# Designing a minibinder for an Ideonella sulfotransferase family protein

The target was a sulfotransferase family protein from Ideonella, possibly a single domain of it.

Target sequence: MVEDAMAVFCERLRYLFFVNPLTGSQAITRTLMEQLHGELMPPEDVVRRGKVLARRQNTTPKMLLMAELLAKSEFDDLLKFTVVRNPFDLLVARFLKQGGVRPGDDAPEEGSGKAAGLSFSTWLNKTHEAMLSEQRESRAQLQYADQVDMVIRFEAQQAGFDEVLKRLGVKEPLRLYPDPEKPGPKTLDYRRFYGDEDVALVARLYAKTLSRFGYSFDSEKTA

Starting binder sequence: GDKDATKTLILSDKDKRYTVTLKLDKDDLLTINIIIDKNGKTKRESFLVDADDEEYIQDALDDFLNFEQENKVFKGIRKLIKIMKKLLQ

Backbone model:
């Protein structure tokens, strides 16, 4: 599944925010653009001689530098930040976005997407088949978190954003809208999707990301 | 003046043909071009990606391939990237 993963840039306030897909970054992006002069980076697709060389999606620190969208010296001068999310929760978000059905809910009459008609466990195994057959581990989210100065946790976005504002010298309190910590009517505990074997599988495949950010199945980072 | 490498993967499935062309430069910047031919009609997609971002590469394939084909194409892409990286050393 490909989705828009953009960067939000402000030269005057000297920040650069990288949108990690499926981390609920809409409220941060909106606030940066509406109240802190943020602009999309790149501002439009990069086209050369009629061919698209870069799109506004999948903007990581590495991609921005490799495509020369920003000079290294400018990149170094900015406060760079991104959002990370518990991999156990992120995989559920991906399953649902691909047409997966919540435990206890009825399947739609005609589901669409690669998860349609699949249990979470079946989808999980199918999605990771190549990784399992090759005995590889995921590097998910590291491409967004490498080379940044601050990491905001999806589970505590307002607190993380407040720290960014403090580092930027922004004294006005800015409340994220919509409140990313106030879930909608169908908010669901991701743990309900997992059986014990699923937990073990994801813990092994995502060990790098889990360790890097202190996530586990039952909790956020612990000290 | 940079050196790069190009490789092509072809997969056929019943009434569709997938042609995947990879172009990798020395900085791991990868262009993936996908051509899907079905009954004389073609669909084209192009992605510019970090060759090390396997999750994004797989997500880019999700829209075009069923699970079996995606896993085969993804494994093929990963093998070709390794070959191309060695050629560029």
């Amino acid at each position: 599944m490909v989705e828009d993963a953009m960067a939000v840039f402000c030269e005057r306030l000297r920040y650069l925010f990288f949108v990690n897909p499926l981390t609920g970054s809409q409220a941060i992006t909106r606030t940066l653009m509406e109240q802190l002069h943020g602009e999309l980076m790149p501002p439009e697709d990069v086209v050369r001689r009629g061919k698209v060389l870069a799109r506004r999606q999948n903007t990581t620190p590495k991609m921005l530098l490799m495509a020369e969208l920003l000079a290294k010296s400018e990149f170094d001068d900015l406060l760079k930040f991104t959002v990370v999310r518990n991999p156990f929760d992120l995989l559920v978000a991906r399953f649902l976005k691909q047409g997966g059905v919540r435990p206890g809910d009825d399947a739609p009459e005609e589901g669409s997407g690669k998860a349609a008609g699949l249990s979470f466990s079946t989808w999980l195994n199918k999605t990771h088949e190549a990784m399992l057959s090759e005995q590889r581990e995921s590097r998910a989210q590291l491409q967004y978190a490498d080379q940044v100065d601050m990491v905001i946790r999806f589970e505590a976005q307002q607190a993380g954003f407040d720290e960014v504002l403090k580092r930027l010298g922004v004294k006005e309190p800015l409340r994220l809208y919509p409140d990313p910590e106030k879930p909608g009517p169908k908010t669901l505990d991701y743990r309900r999707f997992y059986g014990d074997e699923d937990v073990a599988l994801v813990a092994r495949l995502y060990a790098k990301t889990l360790s890097r950010f202190g996530y586990s199945f039952d909790s956020e980072k612990t000290a | 003046g940079d050196k790069d490498a190009t490789k092509t993967l072809i997969l056929s499935d019943k009434d569709k043909r997938y042609t995947v062309t990879l172009k990798l430069d020395k900085d791991d910047l990868l262009t993936i071009n996908i051509i899907i031919d079905k009954n004389g009609k073609t669909k084209r997609e192009s992605f510019l990606v970090d060759a090390d971002d396997e999750e994004y590469i797989q997500d880019a394939l999700d829209d075009f391939l069923n699970f079996e084909q995606e896993n085969k194409v993804f494994k093929g892409i990963r093998k070709l990237i390794k070959i191309m990286k060695k050629l560029l050393q």

All structures and binding effects described here were computed, and none was measured in an experiment.

## The two helices and their neighbours

The first candidate, D27M/Y56Q/D62F, had lower predicted affinity than the starting design, which remained the reference. In helix 1, D62 had formed salt bridges with target R94 and K114 and a hydrogen bond with target Q98. Phenylalanine lay against the same basic residues but could not pair with their charges. Q56 only grazed the target, loop residue M27 gained contact with target K62 and M66, and the binder shifted. The lost charge pairing was a plausible cause, though not an isolated one.

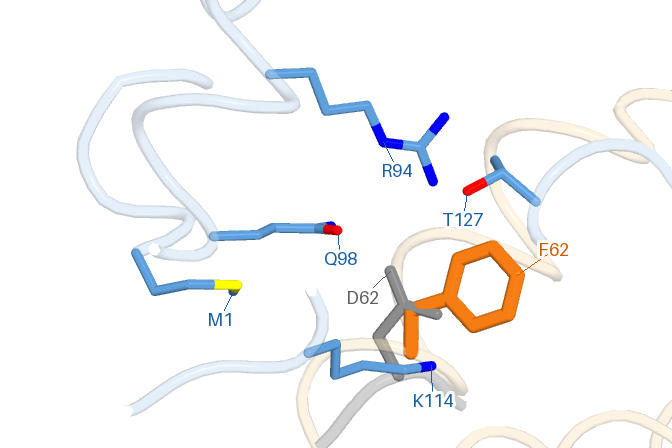
D62F near target R94, Q98 and K114, with the old side chain in gray, the new one in orange and target residues in blue. In every panel, a dashed line is a polar contact in that particular model; some don't hold up in repeat predictions, and the text doesn't count them.

E55V was predicted to bind far worse. This helix 1 glutamate had hydrogen-bonded to target S138 and rested against target A140. Valine kept only the A140 contact, suggesting that the site needed a longer, polar side chain.

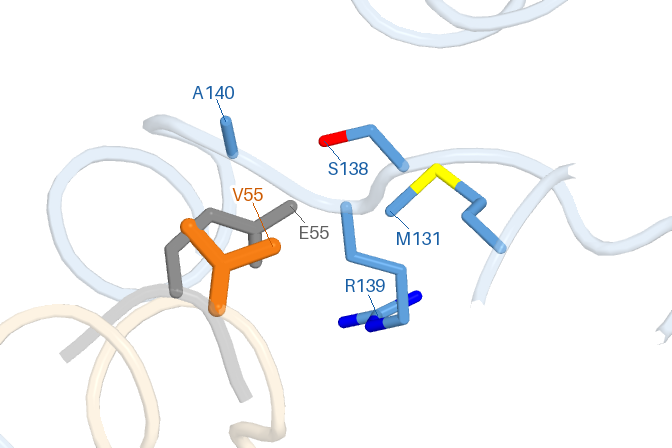
E55V beside target S138 and A140.

With D28N/D50S/F67D, predicted affinity fell sharply, and the binder could not be placed reliably. D28 had been peripheral, but D50 on strand 4 had paired with target K62, and F67 in helix 2 had nestled among target K114, L118, K126 and T127. Removing either the charge or the ring could have been costly.

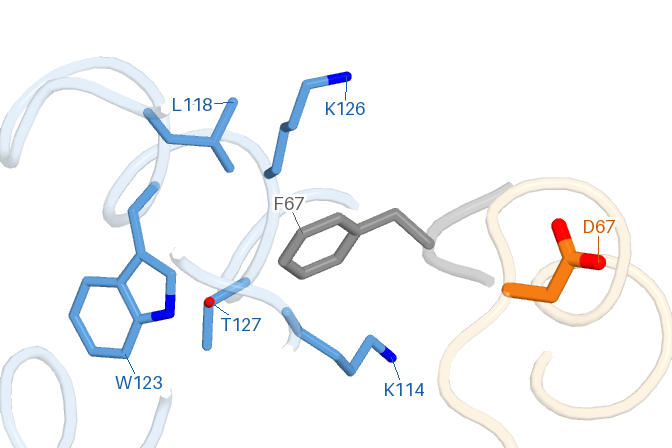
F67D overlaid on the reference pose, near target K114, L118, K126 and T127.

F74Y left predicted binding essentially unchanged and was not kept. Both rings touched target A130 from helix 2, and the added hydroxyl found no partner on the target.

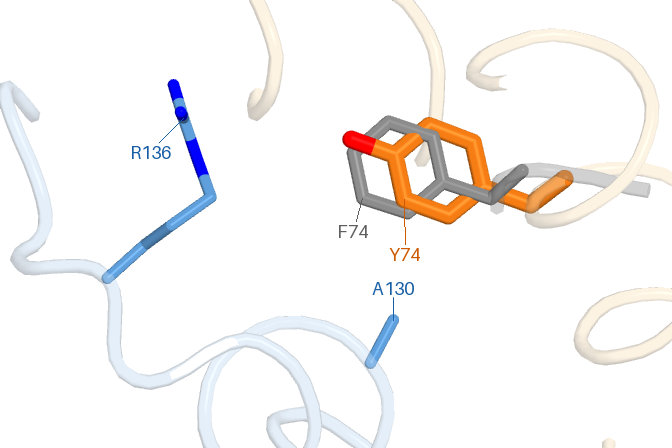
F74Y near target A130 and R136.

## Strand 4 and the start of helix 1

D50E made the modelled interaction stronger and became the reference. Glutamate kept the salt bridge with target K62 and, being one methylene longer, also hydrogen-bonded to target T60 and Q147. The binder settled differently: its D4 paired with target K51 and its D27 met target K62 and M66, while its D52 gave up a salt bridge with K62. Extra reach with the same charge probably explained the gain.

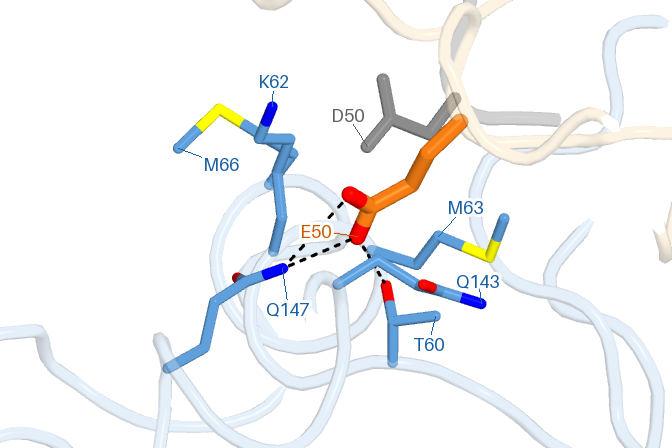
D50E among target T60, K62, Q143 and Q147.

D28L/L29E/E55F was predicted to diminish binding. On strand 3, L29 had lain against target K62, M63 and M66, whereas glutamate, less suited to methionines, retained only M66. F55 touched target L90 and R94 but lost the hydrogen bonds that E55 made in the reference to target S138 and Y206. L28 had no lasting contact, so the other mutations were the likelier causes.

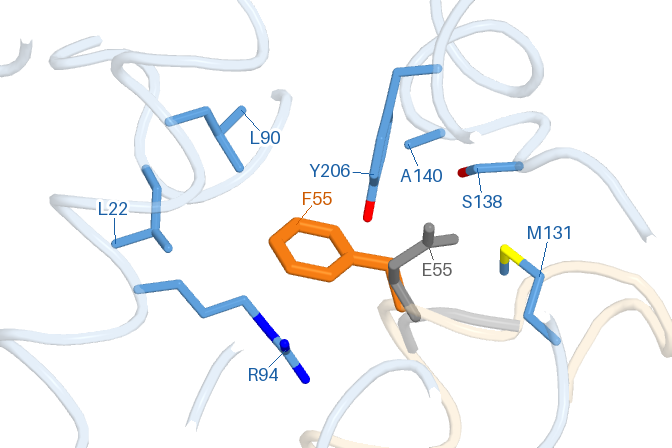
E55F near target L90, R94, S138 and Y206.

Predicted affinity was much lower for Q58G. From helix 1, the glutamine had hydrogen-bonded to target R94 and the backbone of target T127. Glycine offered no replacement, and its flexibility may also have destabilized the helix.

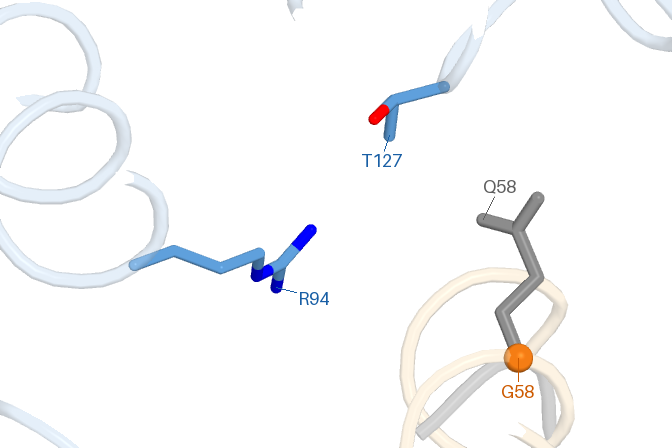
Q58G near target R94 and T127.

V49L/E50R/E55K was predicted to bind far worse, with no dependable binding arrangement. V49 on strand 4 had only brushed the target. The other mutations put positive charges where the reference had acids, next to target K62 and near target R94, so repulsion was a reasonable suspicion.

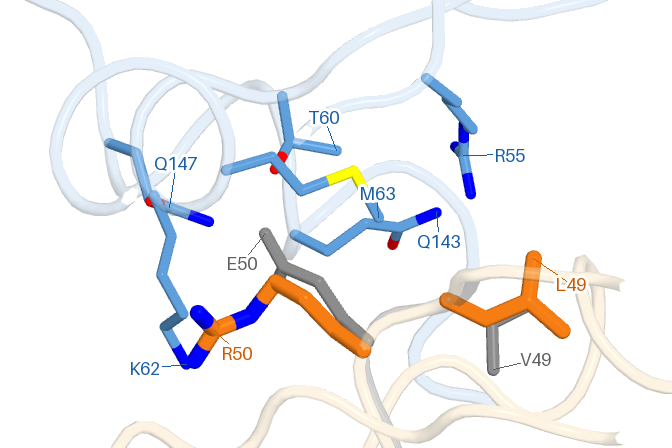
E50R and V49L overlaid on the reference pose, near target R55, T60, K62 and M63.

## Around target R94 and K114

For L29M/E55H/F67W, the modelled interaction became much weaker. M29 preserved the leucine's contacts, H55 hydrogen-bonded to target R94, S138 and Y206, and W67 added target W123 and a hydrogen bond to the backbone of target K114. Elsewhere, binder E50 and Q58 lost hydrogen bonds to target Q147 and R94, respectively. The local contacts did not explain so large a drop, although histidine lacked the negative charge of E55.

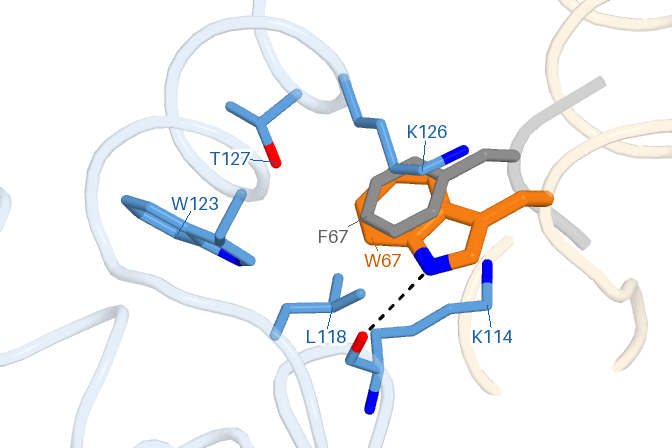
F67W among target K114, L118, W123, K126 and T127.

E70L was predicted to diminish binding greatly. E70 in helix 2 had formed a salt bridge with target K114, which leucine scarcely reached. Binder L29, L48 and E50 also lost contacts, hinting that this charge pair helped seat the whole binder.

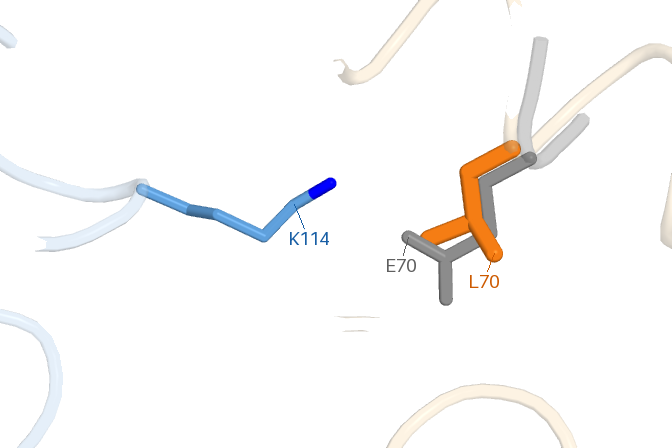
E70L beside target K114.

E55I also gave much lower predicted affinity. Isoleucine leaned on target R94 and hydrogen-bonded to it through the backbone, but the bonds to target S138 and Y206 disappeared. As with valine, a nonpolar side chain seemed a poor substitute for a carboxylate among hydroxyls and an arginine.

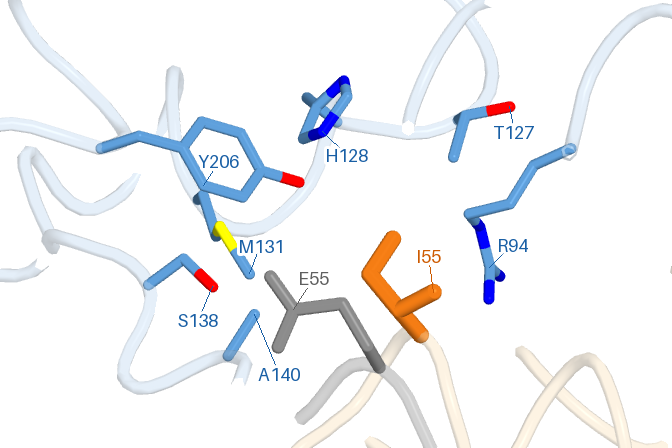
E55I near target R94, S138, A140 and Y206.

F67Y weakened the modelled interaction. Tyrosine hydrogen-bonded to the backbone of target K114 and stayed against that residue, but lost the phenylalanine's contacts with target L118, K126 and T127. The new bond apparently did not repay the loss of a snugly seated ring.

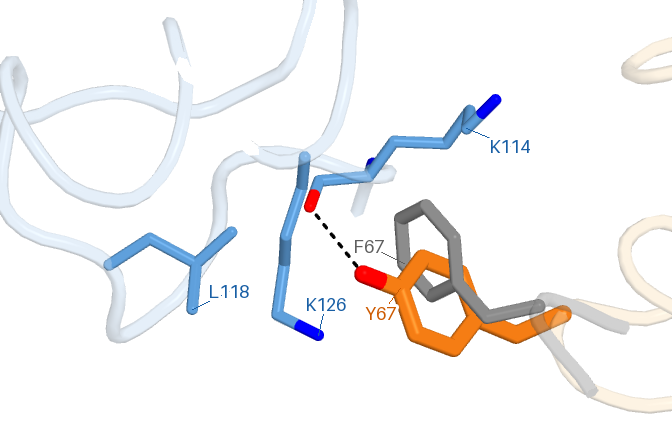
F67Y near target K114, L118 and K126, with the reference binder overlaid on the new pose.

E54H/Q58G/F67G was predicted to bind far worse, and its position on the target was uncertain. It removed the acid that had paired helix 1 with target R136, the hydrogen-bonding Q58 side chain and the F67 ring. Q58G had been very costly alone, so little could be concluded about the other mutations.

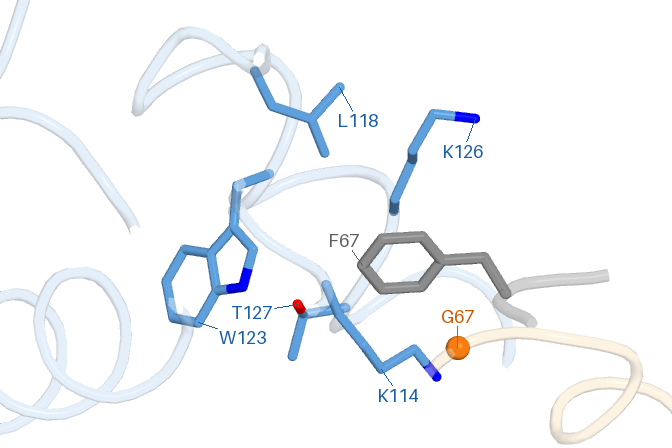
F67G overlaid on the reference pose, near target K114, L118, K126 and T127.

## The sheet, the loops and the R136 patch

With E54P/D59N/L65V, predicted affinity stayed about level, and the reference was retained. P54 touched target R136 without a salt bridge, N59 was as marginal as D59 had been, and loop residue V65 lost a backbone hydrogen bond to target K114. The binder moved, gaining contacts through E55 and losing others through D4 and D27. The charge at binder position 54 thus appeared dispensable, at least in this combination.

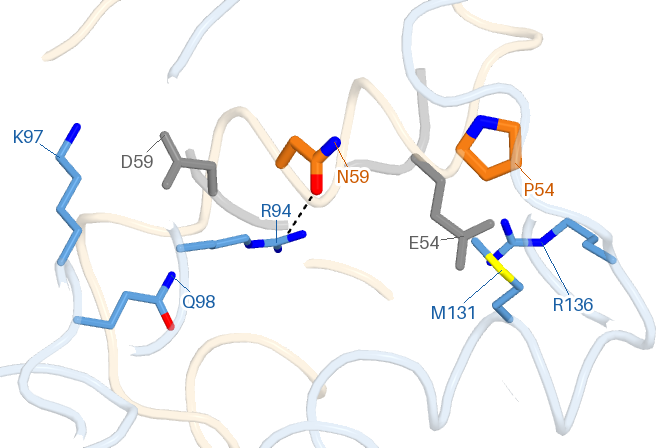
E54P and D59N near target R94, Q98, M131 and R136.

L48Q/D53N/D62N lowered predicted affinity greatly and yielded no trustworthy pose. L48 on strand 4 had covered a nonpolar patch of target V52, L53, A54 and M63, an unlikely home for glutamine. Loop residue D53 had hydrogen-bonded to target Q143, and D62 had paired with target K114. Losing the leucine or the D62 charge could each have contributed.

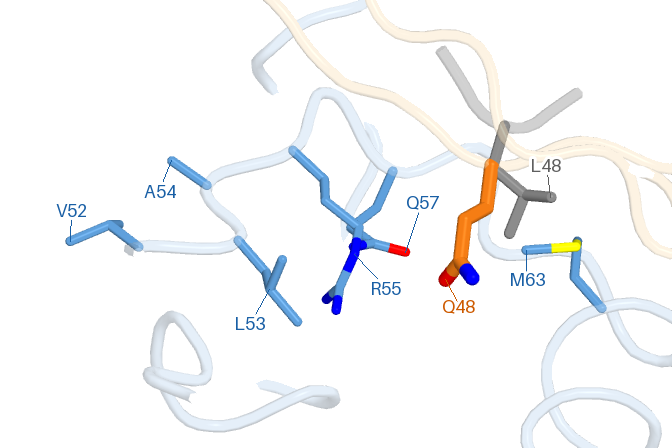
L48Q overlaid near target V52, L53, A54 and M63.

K23E/T31N/K82D was predicted to boost binding and became the reference. On strand 2, K23 had sat close to the like-charged target K51, and glutamate turned that repulsion into a salt bridge. On strand 3, N31 newly touched K51 and hydrogen-bonded to the backbone of target V52. D82 in helix 2 made no lasting contact, and binder D52 took over from D53 in hydrogen bonding to target Q143. The charge reversal beside K51 was an appealing explanation, but was not tested alone.

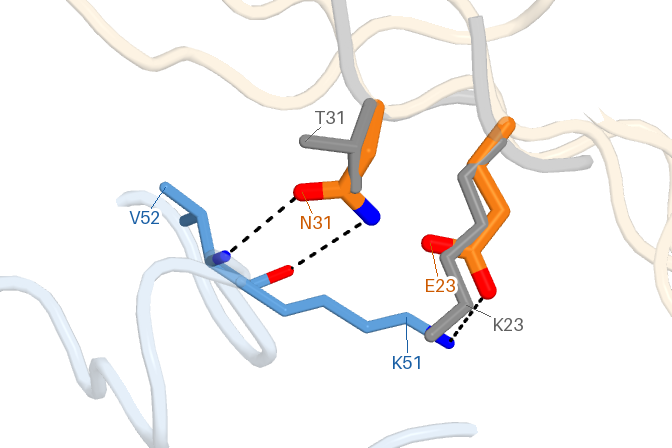
T31N and K23E beside target K51 and V52.

The modelled interaction was weaker with D28A/E55L/Y56E. A28 remained peripheral, and L55 touched target R94 but gave up the hydrogen bonds to target S138 and Y206. E56 formed a salt bridge with target R55, replacing the tyrosine's broader contact with target P21, R55 and N58. The result fitted the earlier substitutions of E55, although the lost ring may also have mattered.

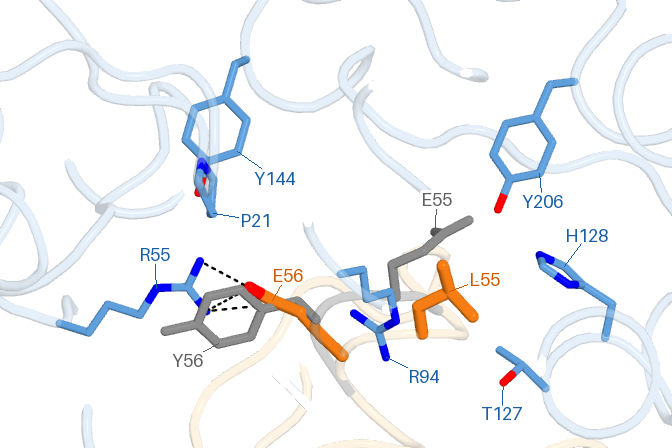
E55L and Y56E near target P21, R55, R94 and Y206.

D4E/E54Y/R78W had higher predicted affinity and became the reference. E4 on strand 1 kept the salt bridge with target K51, while Y54 traded its predecessor's salt bridge for contact with target M131 and R136. In helix 2, R78 had been close to the like-charged R136. Tryptophan removed that repulsion and spread across target A130, M131, E134 and R136. Aromatic rings suit both methionine and the flat face of arginine, so the new rings probably helped, though their shares could not be separated.

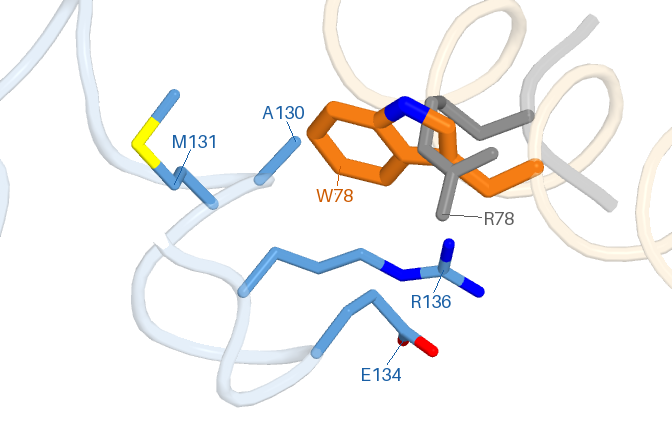
R78W against target A130, M131, E134 and R136.

## The whole interface

That candidate was the best overall, carrying D4E/K23E/T31N/D50E/E54Y/R78W/K82D. It was predicted to bind far better than the starting design, with a confidently modelled interface in which binder D82 now also paired with target R136.

Final binder sequence: GDKEATKTLILSDKDKRYTVTLELDKDDLLNINIIIDKNGKTKRESFLVEADDYEYIQDALDDFLNFEQENKVFKGIWKLIDIMKKLLQ

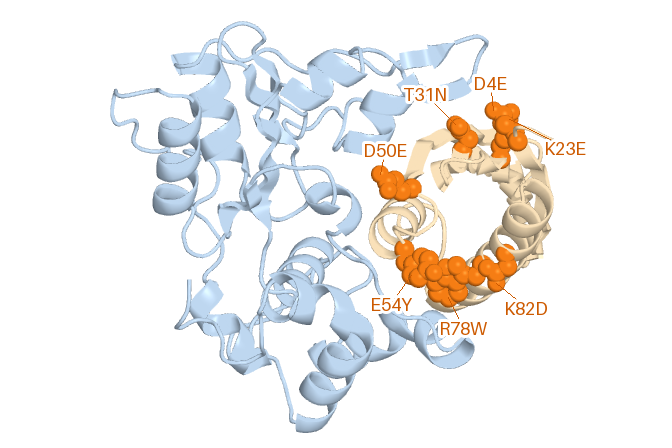
The final complex, with the target in pale blue, the binder in pale orange and side chains that differ from the start as orange spheres.

The predictions favored acidic binder residues facing the target's lysines: E4 and E23 at K51, the long-reaching E50 at K62, and D62 and E70 at K114. Near target R94, they favored binder E55, which hydrogen-bonded to target S138 and Y206, and Q58, which reached the backbone of target T127. Evidence from single mutations was clearest for E50, E55, Q58, F67 and E70.

Elsewhere, the favored designs offered well-fitting nonpolar surface: L29 and L48 against target M63 and its neighbours, phenylalanine at 67 between target K114, L118, K126 and T127, and aromatic residues at 54 and 78 over target M131 and R136. Apart from F67, these preferences came from combined mutations and were less certain.

The predictions argued against positive charges beside target K51, K62 or R136, against replacing binder E55 or E70 with hydrophobic residues, and against glycine at 58. Every replacement tried for F67 also belonged to a design predicted to bind worse, even when it added a hydrogen bond.